# Designing a minibinder for phosphoglycerate mutase

The target is phosphoglycerate mutase from *Planococcus*.

Target sequence: MELIFIRHGQGEHTVNLPDSLQRANPSLTINGISQAERLKSSLPLTAKDVLIVSPTLRTLQTASIWSGNIACRKIVHPLLAPRIFPARMGAATLPCDELLDLERLQNEFGNFTAAANVAHSLWSKGINTLSEDEFSSLAGQFIGFGRNFKRGRIYLVTHDGTITSYRKTILGQAFTREDFLGETEWIQLVVE

Starting binder: MKREYSEEEQEKVIKQLRDVFNGEGPSSKEEMREVLEKMIEDADPEFQKRLEKEIDELFDERF

Predicted starting complex, target first:
């Protein structure tokens, strides 16, 4: 199975640092919208594709713009939510990294489906500050979830720290923040 | 001229720097210094050393 990890487009939380980090669920900037539009050409989708998306406004907007009118399967999963990398004991979740609540998800992104059989704590708190061991266990569950679609390739719209955390767990290699993807950049991982 | 920062102002800047690191943002010490240059005006030498120490500790990946 091929996993294509895509970092969302530029979000408003990055434009007026540090104060912009205090905004809950920042939207894409105008540049972030343009970046998401360019994915249509660089990484074209078909109706047979599967998208799994982080439950944040910026990732949902990226996926919504990128997929356009394509009737591919669109799923939201909190195991793609923001994650601090490297993991830090005592770190707190910033307002910009709080998850979009399920009511707002249903009202604003009704063409996306929340993943079934996912613990309520993951929908409320996500994976941002989990230990490496907790994350590694949940990453295995997420990979299993992906296998159930029986697709050779699955597209994942998520965040730089989250992508790097999955790369570390899947590949068993050392990574640093210098390995972070740029906005709307993507990387392929093969999992057995 | 270099600006003197009170202890309270220094603590606020240090907290903001940590928040920037924990958010989606700088992936290197140089990028972090670029953000810092936009956050504050020319700091006095003692506070500048404190800020560099904080950046070094954040990127050392130690507990």

All structures and outcomes below are computational predictions, and none has been confirmed by experiment.

## The loop after helix 1 and the surrounding helices

The first mutant carries Glu24→Asp and Ser27→Met in the loop after the binder's first helix, plus Phe59→Tyr in helix 3. The starting design has no reliable placement on the target, so the old residues have no assignable contacts. The mutant comes out behind in the prediction. It also lacks a settled position, leaving the decline unexplained, and the starting design remains the current lead.

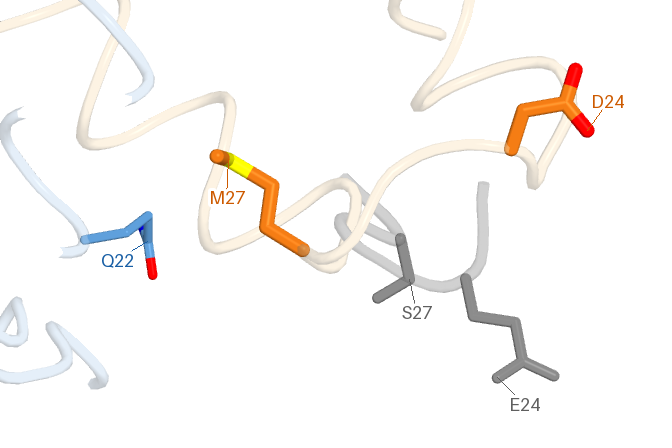
Glu24→Asp and Ser27→Met near target Gln22, with the old binder laid onto the new pose, old side chains in gray, new ones in orange and target residues in blue. Here and below, any dashes link polar atoms that lie close in one sampled model; the text counts only contacts that most of the models share.

The next mutant combines Gly23→Ser in the loop with Glu61→Phe in helix 3, again with no earlier contacts to consult. It is a better predicted binder and becomes the current lead. Ser23 lightly brushes target Leu21, Leu94, Asp97 and Arg177, while Phe61 grazes target Pro86 and Arg88. Serine may steady the loop by being less flexible than glycine, but neither mutation can be credited alone.

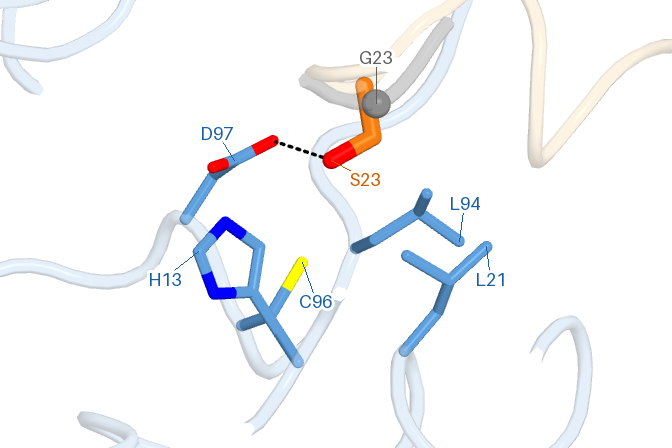
Gly23→Ser among target His13, Leu21, Leu94, Cys96 and Asp97.

Asp19→Leu changes a helix 1 residue resting against target Leu94, and the accompanying Gly25→Leu changes a loop residue just within reach of target Asp160 and Arg177. Predicted binding is much weaker, and the pair is discarded. The binder loses its defined placement. Leucine may be too bulky for the glycine's position, although losing the aspartate could also matter.

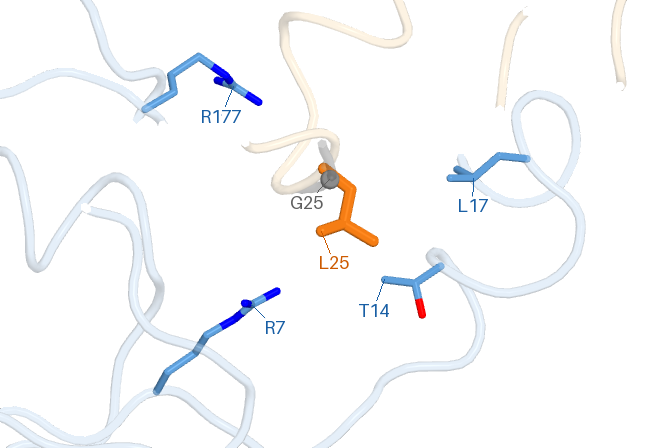
Gly25→Leu with target Arg7, Thr14, Leu17 and Arg177.

Met39→Asn in helix 2 comes with Arg62→Ile in helix 3. The methionine lies against target Pro18, and the arginine makes glancing contact with target Thr176. This mutant is a poorer predicted binder and is dropped. Its position is uncertain, but a short polar asparagine would plausibly cover the proline ring less well than methionine does.

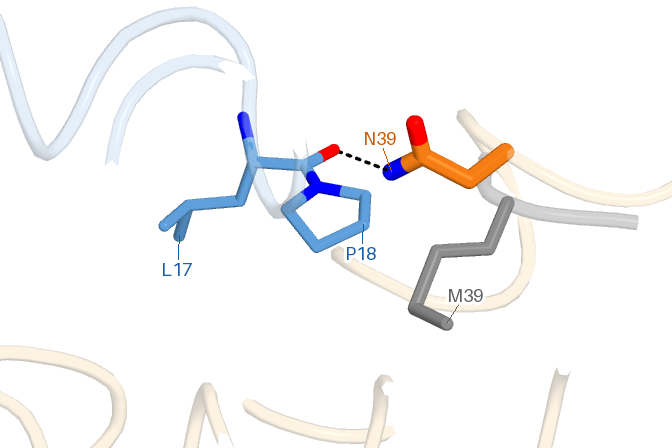
Met39→Asn beside target Leu17 and Pro18.

Val20→Ala and Phe21→Gln in helix 1 are tested with Leu58→Arg in helix 3. Val20 contacts target Leu17 and Pro18. Phe21 lies against target Pro86, Arg88 and Arg177, hydrogen bonding to the last through its backbone, and Leu58 skims target Arg88. The combination is predicted to be harmful and is not kept. No dependable arrangement emerges, perhaps because helix 1 loses nonpolar surface while a positive charge arrives near target Arg88.

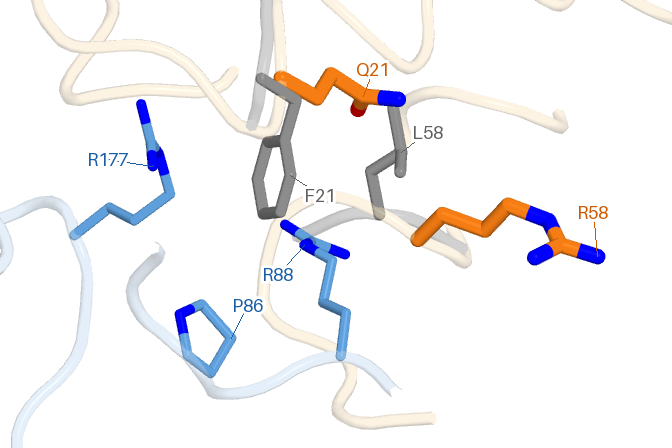
Phe21→Gln and Leu58→Arg with target Pro86, Arg88 and Arg177.

## Around target Pro86, Arg88 and Arg177

Phe21→Val alone replaces the ring that spans these three target residues. The prediction is essentially unchanged, and the current lead keeps phenylalanine. Valine retains the packing and backbone hydrogen bond with target Arg177. Binder Pro26 loses its bond to that arginine, while the binder's C-terminus gains bonds to target Ala174 and Phe175. An aromatic ring thus seems dispensable here.

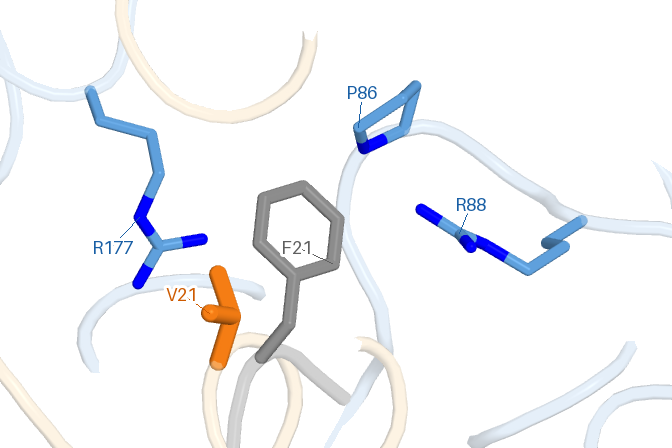
Phe21→Val facing target Pro86, Arg88 and Arg177.

Phe61→Trp enlarges a side chain that only grazes target Pro86 and Arg88. It is predicted to be harmless, but brings no clear gain and is not adopted. Tryptophan settles against target Pro86, a contact that apparently adds little by itself.

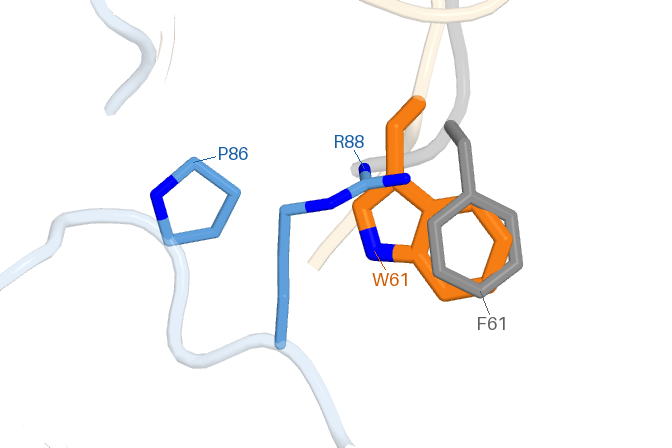
Phe61→Trp beside target Pro86 and Arg88.

Arg62→Tyr alters the neighboring residue, which has only slight contact with target Thr176. This mutant comes out far ahead in the prediction and becomes the current lead. Tyrosine packs against target Phe85 and Pro86, hydrogen bonds to target Arg88, and pairs its backbone with that of target Arg177. Binder Pro26, Met32 and Phe61 gain packing, while Val20 and Phe21 lose some. Tyrosine probably suits this patch because it offers both a ring and a polar group while removing a positive charge between target arginines.

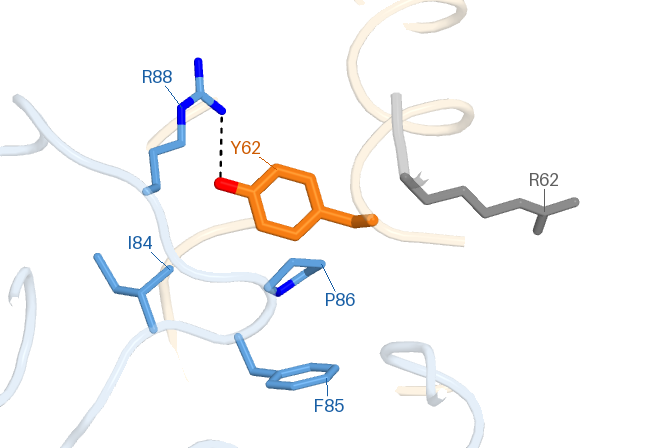
Arg62→Tyr with target Ile84, Phe85, Pro86 and Arg88, the old binder laid onto the new pose.

The following mutant combines Val20→Lys, Pro26→Ile and Phe61→Met. Val20 touches target Pro18, and Phe61 covers target Pro86 and Arg88. In the loop, Pro26 rests on target Leu17 and makes a backbone hydrogen bond to target Arg177. The result is a much poorer predicted binder, which is rejected. It can no longer be placed reliably. A charge against a nonpolar patch or the loss of proline's rigidity could be responsible.

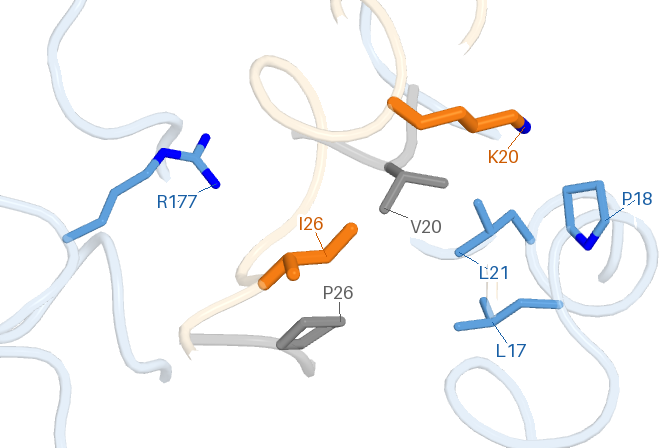
Val20→Lys and Pro26→Ile with target Leu17, Pro18, Leu21 and Arg177.

Phe21→Leu, Met32→Val and Phe61→Glu arrive together. Phe21 now offers only its backbone bond to target Arg177, Met32 in helix 2 leans on the same arginine, and Phe61 still covers target Pro86 and Arg88. Predicted binding is stronger, and all three enter the current lead.

Binder Leu21 keeps the backbone bond and adds packing against target Arg177, while Val32 makes no lasting contact. Glu61, the starting residue restored, forms a salt bridge and a backbone hydrogen bond with target Arg88. Val20 gains a backbone bond to target Arg177, Ser23 trades packing against target Leu21 for a hydrogen bond to target Asp97, and Tyr62 leaves target Phe85. Charge pairing and a better fit around target Arg177 may both help, though their shares cannot be separated.

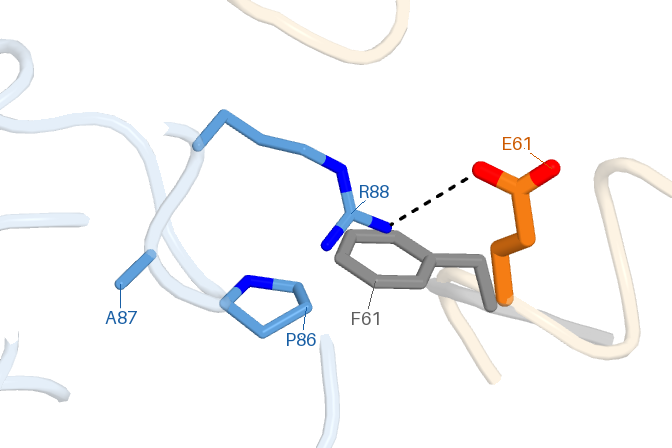
Phe61→Glu beside target Pro86, Ala87 and Arg88.

Glu4→Asp, Val32→His and Glu41→Ala change two loop residues and one in helix 2, none in steady contact with the target. The mutant falls far behind in the prediction and is set aside. Asp4 and Ala41 remain unengaged, but His32 hydrogen bonds to target Arg177. That arginine gains contact with binder Tyr62 while losing its bond to binder Val20 and its packing with binder Leu21. Histidine may draw it out of a better arrangement, so a new hydrogen bond need not be a gain.

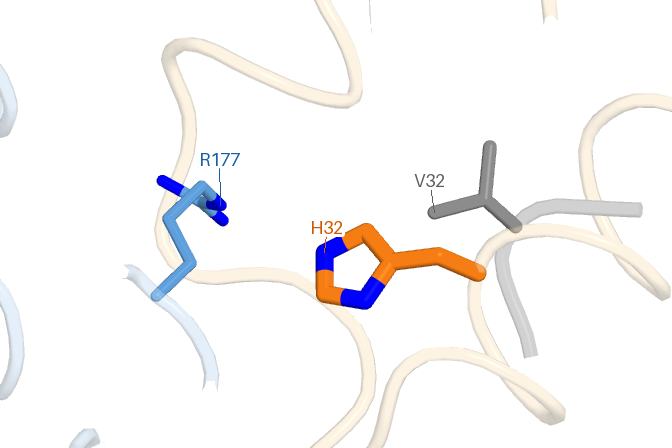
Val32→His next to target Arg177.

Gly25→Lys is paired with Glu61→Leu. The glycine backbone hydrogen bonds to target Asp160, and the glutamate holds target Arg88 through a salt bridge and a backbone bond. The pair is predicted to be very harmful, so the current lead stands. Lys25 reaches target Thr14 and forms a salt bridge with target Glu183, while Leu61 keeps only the backbone bond. Ser23 loses its bond to target Asp97, and helix 1 loses contacts with target Arg177. Both mutants with a large residue at position 25 fare badly, suggesting that the loop needs glycine, although each carries a second mutation.

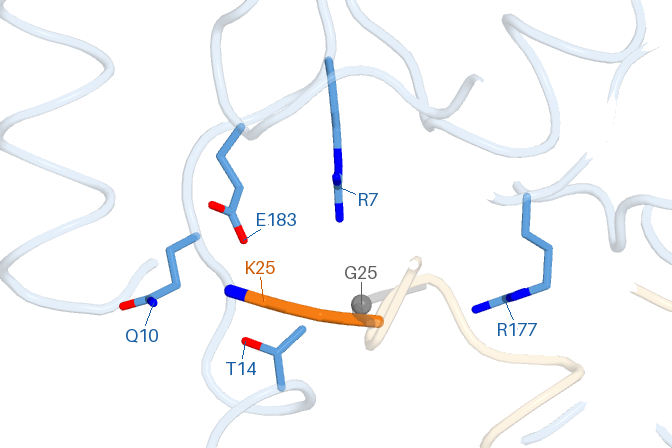
Gly25→Lys among target Arg7, Gln10, Thr14, Arg177 and Glu183.

## Beyond the rim of the interface

Glu41→Ala in a loop joins Asp56→Glu and Asp60→Lys in helix 3. None of the old residues consistently touches the target. The mutant comes out level in the prediction and is not retained. The new residues make no steady contacts either, and Gly25 loses its bond to target Asp160 at no evident cost.

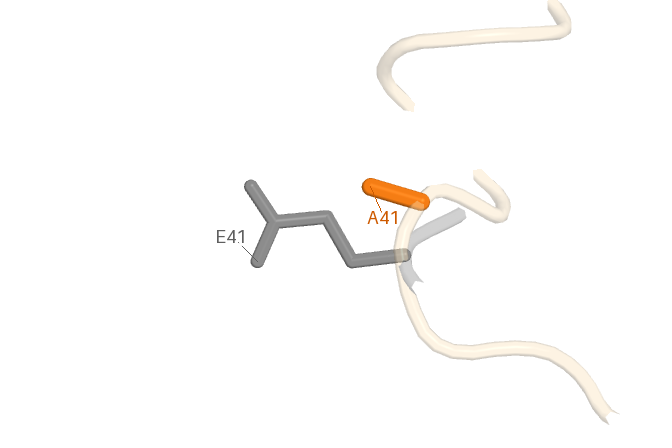
Glu41→Ala, with no target residue close enough to draw.

Lys12→Glu in helix 1, with Glu31→Gly and Arg33→Glu in helix 2, also replaces residues without stable target contacts. Predicted binding stays about the same, and the current lead is unchanged. The replacements remain off the interface, while binder Glu24 shifts its packing from target His159 to target His13. The Gly25 bond disappears again, suggesting that any benefit of glycine lies more in its size or flexibility.

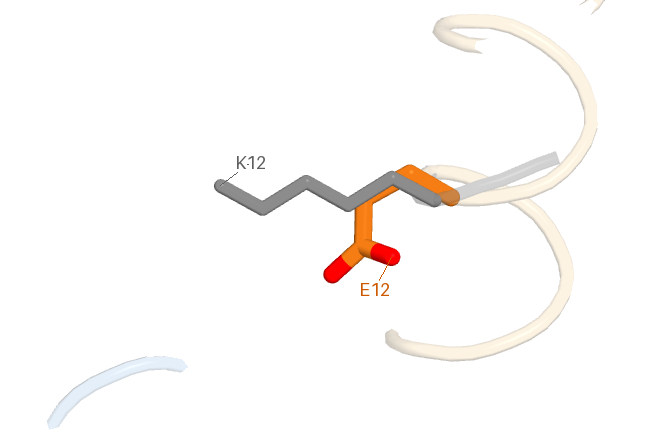
Lys12→Glu, with no target residue within drawing range.

Asp56→Glu alone lengthens a helix 3 side chain that has no regular partner on the target. It is predicted to be neutral and is not carried forward. Glutamate preserves the charge and likewise finds no partner.

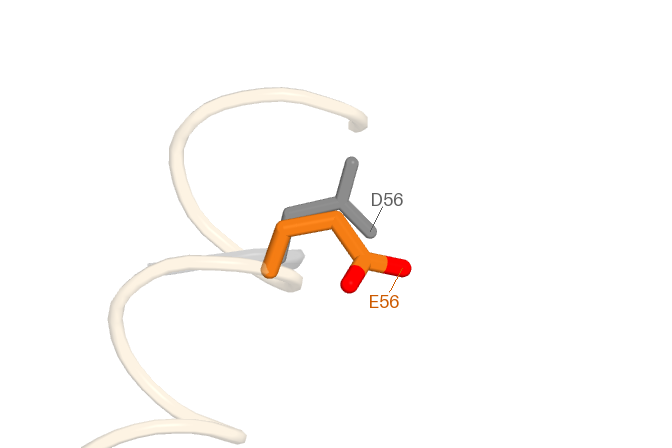
Asp56→Glu, with no target residue near enough to show.

Glu41→Ala is combined with Pro45→Asp in helix 3, both at positions lacking steady target contact. The mutant is neither a better nor a poorer predicted binder, and the current lead stays. Neither new residue engages the target. Since Ala41 is tolerated in two mutants, it is unlikely to explain the earlier loss in the His32 mutant.

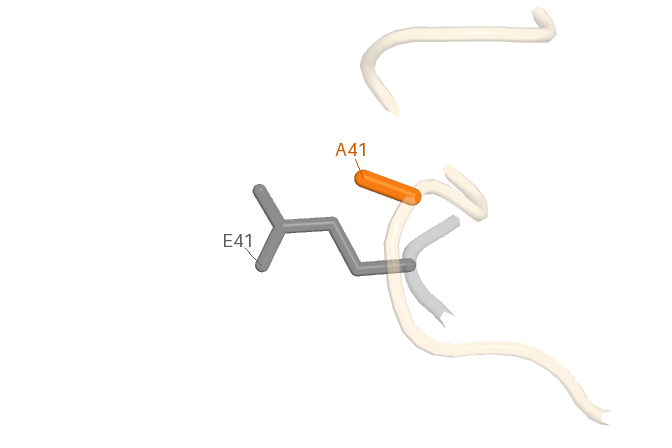
Glu41→Ala, too far from the target for any of its residues to appear.

## The whole interface

The best design overall carries Phe21→Leu, Gly23→Ser, Met32→Val and Arg62→Tyr. It is a far better predicted binder than the starting design, and its interface is modelled with confidence.

Final binder: MKREYSEEEQEKVIKQLRDVLNSEGPSSKEEVREVLEKMIEDADPEFQKRLEKEIDELFDEYF

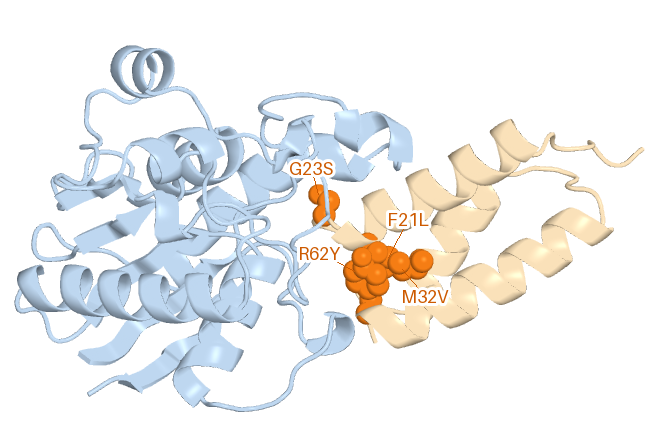
The final complex, with the target pale blue, the binder pale orange and side chains that differ from the start as orange spheres.

The predictions favor tyrosine at binder position 62, against target Pro86 and Arg88, which is the only gain traced to a single mutation. Beside it, glutamate at 61 appears to suit the charge of target Arg88. Nonpolar Val20, Pro26, Val35 and Met39 cover target Leu17 and Pro18, and an aliphatic residue suffices at 21. The backbones of binder residues 20, 21, 23, 26 and 62 hydrogen bond to target Arg177.

In the loop, the favored design has a small polar serine at 23 for target Asp97, and glycine at 25. Between them, Glu24 forms salt bridges with target Arg7 and Arg58 and hydrogen bonds with target His8 and His159, although no mutant isolates its contribution.

On the evidence of combined mutations, the predictions discourage bulk at 25, histidine at 32, and smaller or polar replacements facing target Leu17 and Pro18. Surface mutations that stay clear of the target offer little predicted benefit.